# Reading mutations in a nanobody designed against YbeY

The target is the endoribonuclease YbeY.

Target sequence: MKRPTAPHAEVLVSDPRWRAALGNVEQLVQRACQMAQRHGNIFPENRPGPSFVFADDRHIRQLNAQFRGKNKPTNVLTFEPPAPMLGGDIILAYETMYREALQARKTLRAHTVHLTVHGLLHLAGYDHHHPGEARQMEGLETFILRRMGFGDPWKPRIYPSC

Starting nanobody, numbered sequentially rather than by an antibody scheme: EVQLVESGGGLVQPGGSLRLSCAASGRIFSILAVGWYRQAPGKGRELVAGIGPGGRSTGYADSVKGRFTISRDNAKNTLYLQMNSLRPEDTAVYYCAFLLGRPKGDYGGGLDYWGQGTLVTVSS

This is the structural model for those sequences.
Amino acid sequence: MKRPTAPHAEVLVSDPRWRAALGNVEQLVQRACQMAQRHGNIFPENRPGPSFVFADDRHIRQLNAQFRGKNKPTNVLTFEPPAPMLGGDIILAYETMYREALQARKTLRAHTVHLTVHGLLHLAGYDHHHPGEARQMEGLETFILRRMGFGDPWKPRIYPSC
Amino acid sequence: EVQLVESGGGLVQPGGSLRLSCAASGRIFSILAVGWYRQAPGKGRELVAGIGPGGRSTGYADSVKGRFTISRDNAKNTLYLQMNSLRPEDTAVYYCAFLLGRPKGDYGGGLDYWGQGTLVTVSS
Repeated sequence: MKRPTAPHAEVLVSDPRWRAALGNVEQLVQRACQMAQRHGNIFPENRPGPSFVFADDRHIRQLNAQFRGKNKPTNVLTFEPPAPMLGGDIILAYETMYREALQARKTLRAHTVHLTVHGLLHLAGYDHHHPGEARQMEGLETFILRRMGFGDPWKPRIYPSC
Repeated sequence: EVQLVESGGGLVQPGGSLRLSCAASGRIFSILAVGWYRQAPGKGRELVAGIGPGGRSTGYADSVKGRFTISRDNAKNTLYLQMNSLRPEDTAVYYCAFLLGRPKGDYGGGLDYWGQGTLVTVSS
């Protein structure tokens, strides 16, 4: 019996710098979803795909302030689905991601695909707060990214805040 | 600060239609999933419809599928619910809300962001 195909993920590019840097962001996200489903089987049946928002530090700082009681940007925020008819939300901050990519000497594309896959695994219930869980999650992330043609996403190590 | 204000409720006969609106303030409306809950007298709150931030991903409760249509206009910071073929069972206070689940990796006391509600009464 074949695994279900990945659902379509909704993509909103709210900061145009993402387009300038990456081109077809929707294709990148859908490839990440397809590879994560193929190798991790992470999408539940009968649930819509997640929403991705390619945003900026300003929006993420506001979300942190309004919903998490924090007034600071972060690279990615991930929210669980609030109901079975919804797929959850992954929101990325351009400036923070750009700085991290430069500091790590990675392309923005590689860093973005890494955090896209990371957010997907987080929504599927993977966790990285304990060493055993972190190793399992990072191992699957690395495997998926290598199948997508990228190097080891944890070298150098950049911890997503989610 | 984010505010949500519902409008468009009223009294309507069975089989009729209403269009609810929700005006939002602030920048984060356009990047969040949003939706409509309703609460009938003596019942719990029920999620009726949700829509993703880009306006393309939608979901509906089984009780309203085919009759209700959710939409959004991010340029106007407005959420809509078109309600057709209304039934007495649809009588409720309808609330606009951000549809965020629990944040991953952080225990946050998120604030509930609900409007004040708009009453829909479906009666002969």

Every structure and outcome here comes from computation, and none from measurement.

## 1. I31G

What happens when I31G removes a side chain from the binder's CDR1? The design is a poorer predicted binder, so the starting sequence remains the parent, the best design so far. Ile31 rests against the target's Val53, His59 and Leu63, whereas glycine only grazes that area. Losing this hydrophobic packing is the likely cost.

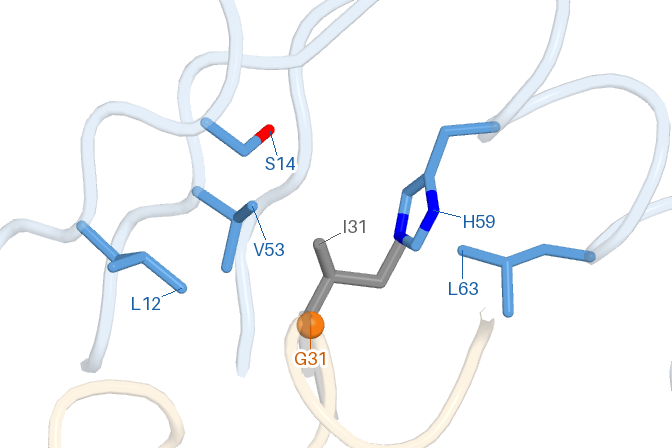
I31G beside target Val53, His59 and Leu63, with the old residue gray, the new one orange and target residues blue. These views use one predicted model apiece and draw its polar contacts as dashes; the description keeps to bonds found in a majority of the models.

## 2. R102K and Y113K

How does CDR3 respond to R102K and Y113K? Predicted binding is about the same, and the parent stays. Binder residue 102 hydrogen-bonds to target Glu80 backbone to backbone, which lysine does too. Lys113 gives up the tyrosine's contacts with target Gln66 and Phe67, and binder Asp106 loses its salt bridge to target Arg68. These contacts appear dispensable here.

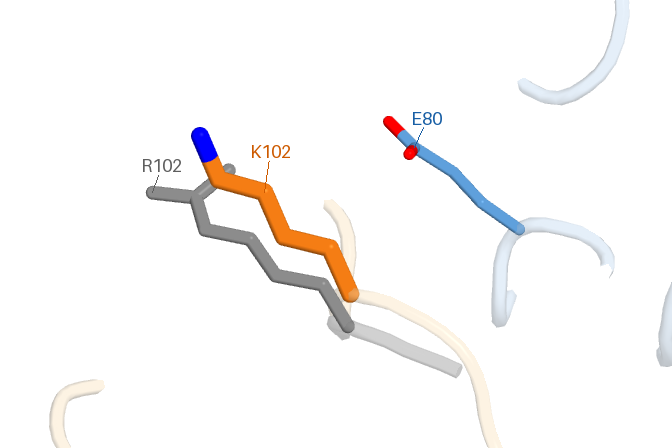
R102K next to target Glu80.

## 3. I31V, K104Y and D106Y

What if I31V accompanies K104Y and D106Y? The result is a comparable predicted binder, and it is not kept. Val31 still reaches target Val53 and His59, though not Leu63. The tyrosines forfeit salt bridges to target Glu80, Arg68 and Lys70. However, Tyr104 keeps the backbone bond to target Thr78 and hydrogen-bonds to His122, Asp127 and the backbone of Tyr126, which may compensate.

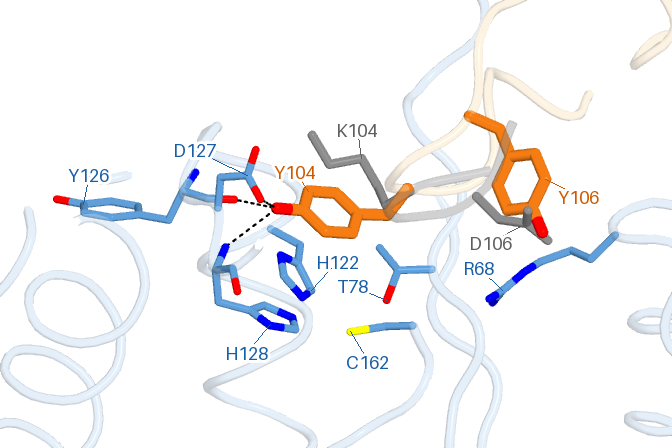
K104Y and D106Y with target Arg68, Thr78, His122, Tyr126 and Asp127.

## 4. G55R, R102H and K104T

Where do G55R, R102H and K104T lead? They give a poorer predicted binder and are dropped. All three positions keep their own backbone bonds, but the short, neutral Thr104 lacks lysine's salt bridge to target Glu80 and its bond to the His122 backbone. Binder Arg56 and Tyr113 also lose hydrogen bonds. K104T is a plausible cause, though it is not isolated.

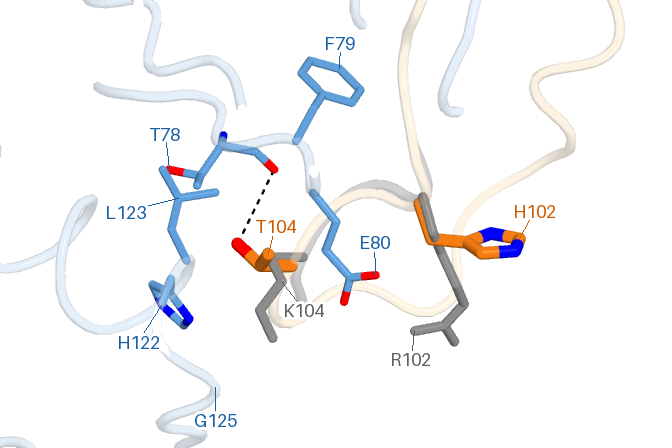
K104T and R102H near target Thr78, Glu80 and His122.

## 5. G54S

Does adding a hydroxyl to CDR2 with G54S matter? Predicted binding hardly moves, so the parent stands. Serine keeps the backbone bond to target Glu10 and adds hydrogen bonding and packing with the same residue. A new polar contact may only repay the cost of displacing water.

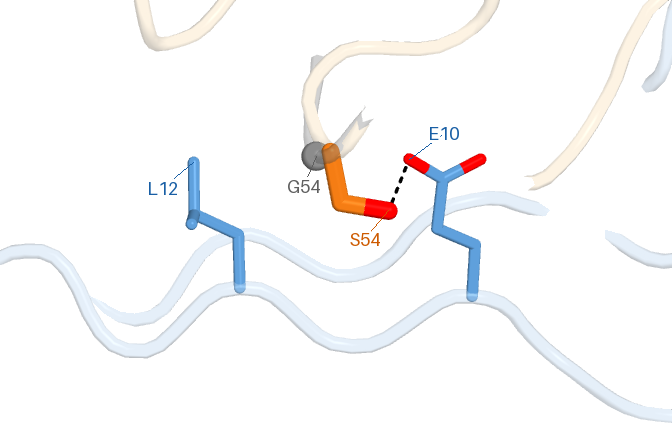
G54S beside target Glu10 and Leu12.

## 6. G50Y and G55A

What comes of replacing two CDR2 glycines through G50Y and G55A? This is neither a better nor a poorer predicted binder, and both glycines stay. Tyr50 lies against the target's hydrophobic Met85 and Leu86. Meanwhile, binder positions 55 and 57 lose backbone bonds to target Glu10, and binder Pro53 leaves target Ser51 and Val53. Gains and losses may cancel.

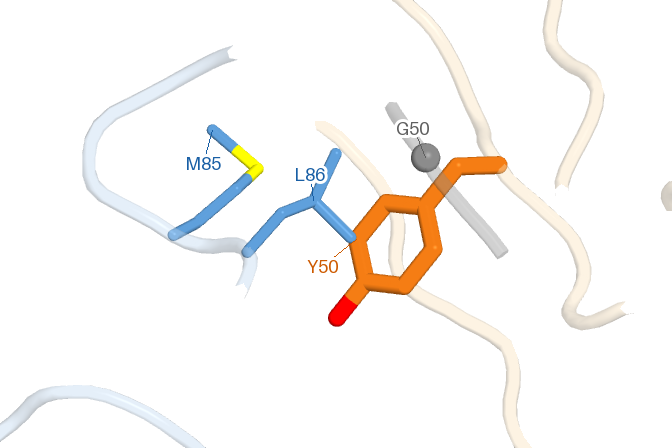
G50Y with target Met85 and Leu86.

## 7. P103L

What does P103L do in CDR3? It makes a better predicted binder, which becomes the parent. Leucine retains proline's contacts with target Arg68 and Phe79 and extends to Leu77, although binder Ser57 loses its backbone bond to target Glu10. The added hydrophobic contact may help, as may freeing the loop from proline's constrained backbone.

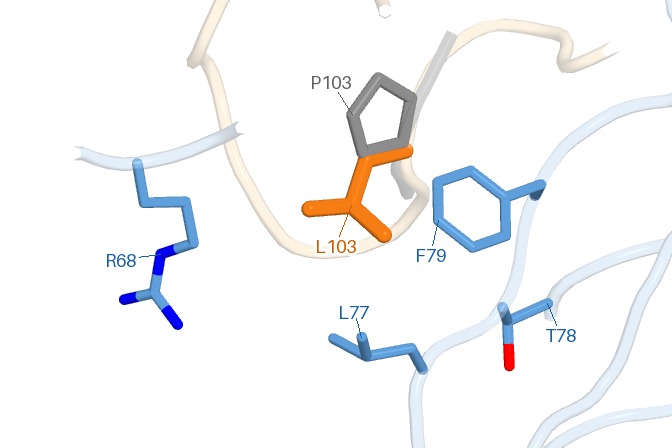
P103L among target Arg68, Leu77 and Phe79.

## 8. G54A, S57N and D106E

How do G54A, S57N and D106E fare together? The design is a better predicted binder, and all three carry forward. The methyl group of Ala54 meets target Glu10 and Leu12. Asn57 restores the backbone bond to target Glu10 and also bonds to the backbone of Gly49. In the parent, Asp106 only brushes target Arg68, while the longer glutamate forms a salt bridge. Any of these could contribute.

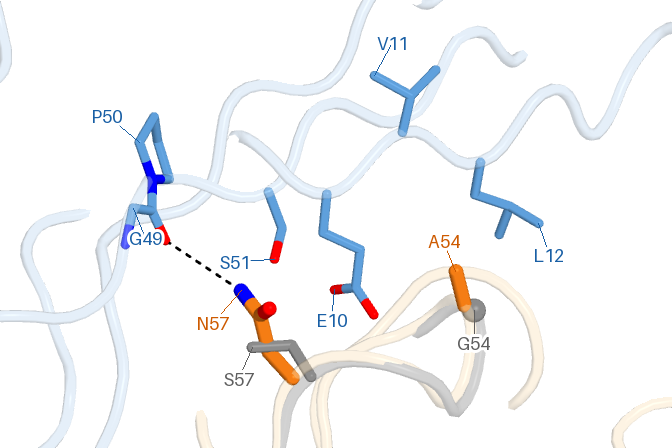
S57N and G54A with target Glu10, Leu12 and Gly49.

## 9. G110P

Does stiffening CDR3 with G110P make a difference? Predicted binding is essentially unchanged, and glycine stays. Neither residue has a lasting contact with the target. Binder Arg102 loses a salt bridge to target Glu80, at no evident cost.

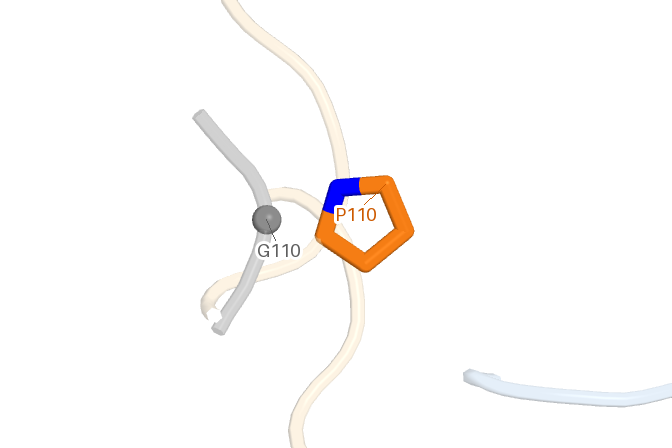
G110P, with no target residue near enough to draw.

## 10. I28Q, I31F and K104T

What follows from combining I28Q, I31F and K104T? A poorer predicted binder results, and the parent is retained. Gln28 trades packing against target Gln62 and Phe67 for contact with Leu63 and a hydrogen bond to Gln66. Phe31 keeps target Val53 and His59 and adds Ser14. Thr104 loses lysine's whole hold on target Thr78, Glu80 and His122, while binder Leu103 slips off target Leu77. Suspicion again falls on K104T, but the CDR1 mutations could share the blame.

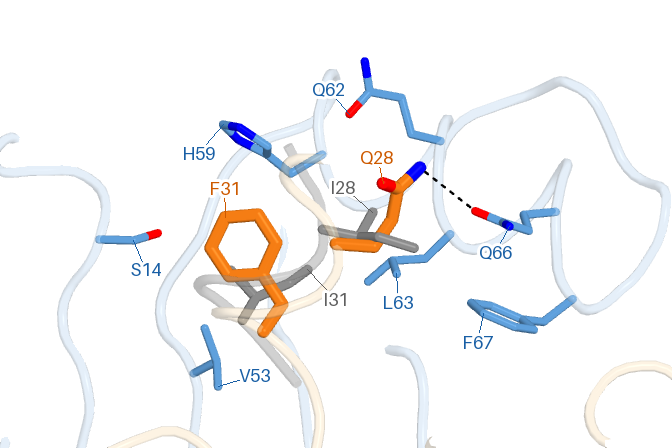
I31F and I28Q near target Val53, His59, Leu63, Gln66 and Phe67.

## 11. A33T and Y107P

What about A33T paired with Y107P? The pair yields a better predicted binder and joins the parent. Ala33 scarcely reaches target Leu86, whereas threonine hydrogen-bonds to target Asp89, whose carboxylate suits a hydroxyl. Binder position 107 has no stable target contact before or after, though proline might steady the loop. The two effects cannot be separated.

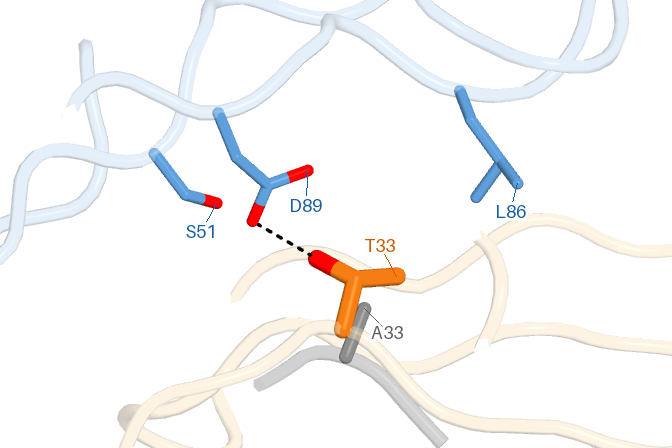
A33T beside target Ser51, Leu86 and Asp89.

## 12. G50Y and G101S

How does G50Y behave alongside G101S? This design is a poorer predicted binder and is set aside. Tyr50 gains contacts with target Met85 and Leu86. Ser101 replaces glycine's backbone-to-backbone pairing with target Glu80 by other bonds to the Glu80 and Pro81 backbones, and touches Pro82. Since G50Y is tolerated in design 6, the altered pairing is the likelier cause, although the parents differ.

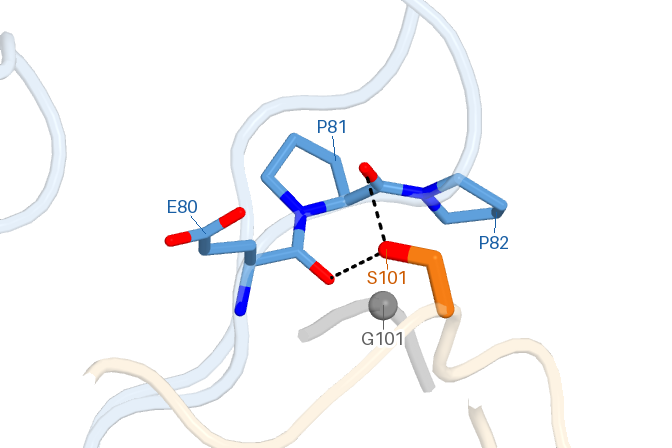
G101S with target Glu80, Pro81 and Pro82.

## 13. I31M, G52S and P53F

What is the effect of I31M, G52S and P53F? They make a far poorer predicted binder, and none is kept. Ser52 hydrogen-bonds to target Glu10, and Phe53 spreads beyond proline's partners, target Ser51 and Val53, onto Glu10 through Leu12 and Phe52. Yet Met31 loses target Leu63, binder Ala54 loses target Leu12, and binder Arg27 no longer lies against target Arg58 and Gln62. The bulky ring may displace its neighbors, but the contacts alone do not explain so large a drop.

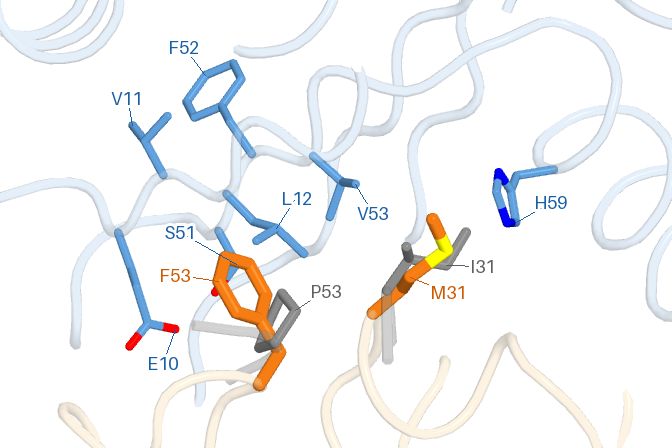
P53F and I31M with target Glu10, Leu12, Ser51, Val53 and His59.

## 14. R27K, I31L and G55E

Do R27K, I31L and G55E shift the balance? The design is a similar predicted binder, leaving the parent in place. Lys27 withdraws from the like-charged target Arg58, and Leu31 holds target His59 and Leu63 but not Val53. Glu55 loses the backbone bond to target Glu10. New contacts from binder Leu32 and Tyr113 to target Phe67 may offset the losses.

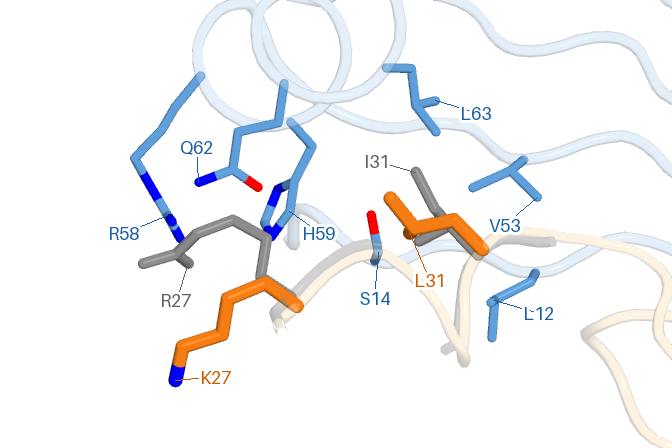
I31L and R27K near target Val53, Arg58, His59 and Leu63.

## 15. R27E and Y113F

What if R27E reverses a charge while Y113F removes a hydroxyl? Predicted binding stays level, and neither is adopted. Glu27 turns the like-charge encounter with target Arg58 into a salt bridge but gives up arginine's packing against Arg58 and Gln62, perhaps an even trade. Either ring at binder position 113 only skims target Gln66 and Phe67.

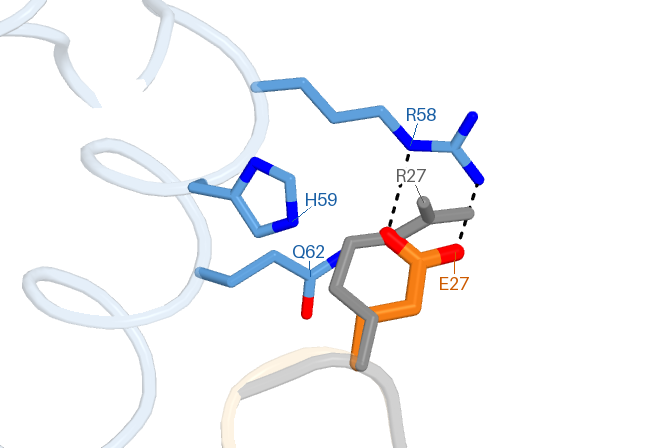
R27E beside target Arg58, His59 and Gln62.

## 16. R56F

How does CDR2 take the aromatic mutation R56F? It gives an equivalent predicted binder, so arginine stays. Phenylalanine loses the hydrogen bond to the backbone of target Val11 but preserves both packing and backbone bonding with Glu10. The main chain seems to matter more here than the charge.

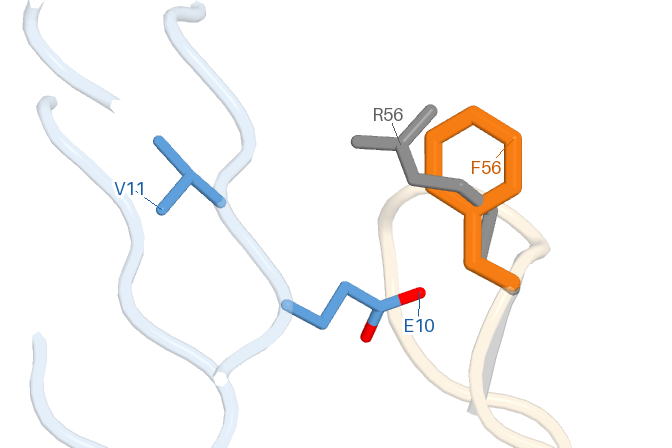
R56F with target Glu10 and Val11.

## 17. N57S, L103R and G105P

What results from N57S, L103R and G105P? Predicted binding is much the same, and the parent remains. Ser57 loses the bond to target Gly49, Arg103 abandons target Arg68, Leu77 and Phe79, and Pro105 makes no lasting contact. Binder Arg102 and Lys104 also lose backbone bonds. Binder Arg27, Leu32 and Leu99 gain contacts, but these do not clearly explain why so much loss is tolerated.

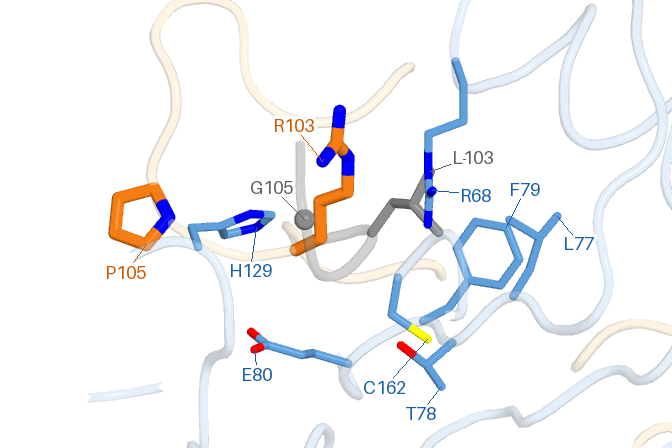
L103R and G105P near target Arg68, Leu77, Phe79, Glu80 and His129.

## What YbeY wants from a binder

The best overall is design 11, which carries A33T, G54A, S57N, P103L, D106E and Y107P. It is a far better predicted binder than the start, and its interface is modelled with confidence.

Final sequence: EVQLVESGGGLVQPGGSLRLSCAASGRIFSILTVGWYRQAPGKGRELVAGIGPAGRNTGYADSVKGRFTISRDNAKNTLYLQMNSLRPEDTAVYYCAFLLGRLKGEPGGGLDYWGQGTLVTVSS

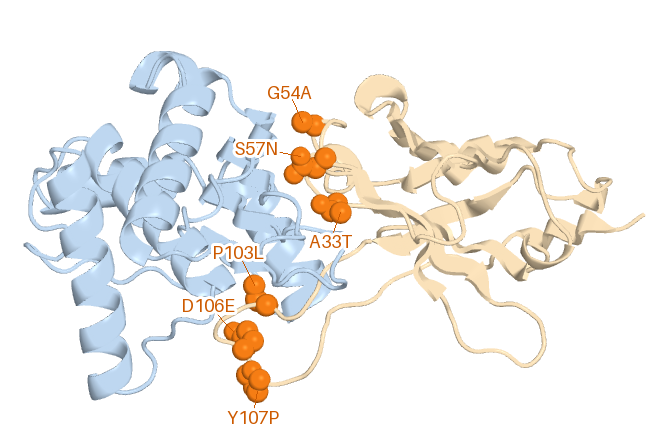
The final complex, with the target pale blue, the binder pale orange and side chains that differ from the start as orange spheres.

In CDR1, the predictions favor aliphatic side chains: Ile28 against the target helix bearing Leu63 and Phe67, and Ile31 against target Val53, His59 and Leu63. Valine and leucine at 31 are tolerated in combinations. Thr33, favored together with Pro107, offers a hydroxyl to target Asp89.

In CDR2, they favor backbone bonding from binder positions 54 to 57 to target Glu10, with compact residues at 53 and 54. Position 56 accepts arginine or phenylalanine.

In CDR3, the favored design pairs the backbones of Gly101, Arg102 and Lys104 with target Glu80 and Thr78. Binder Leu100, Leu103 and Leu111 gather around target Phe79, and binder Glu106 forms salt bridges to target Arg68 and Lys70. Leucine is preferred to proline at 103, although design 17 suggests that neither its packing nor all of the backbone pairing is indispensable. Position 104 appears to want a long side chain with a polar tip, such as lysine or tyrosine.

The predictions argue against glycine at binder position 31 and, less certainly because they come with other mutations, against Phe53, Ser101, Thr104 and phenylalanine or methionine at 31. Extra contacts alone do not ensure better predicted binding: the favored mutations add to the interface while leaving most of it in place.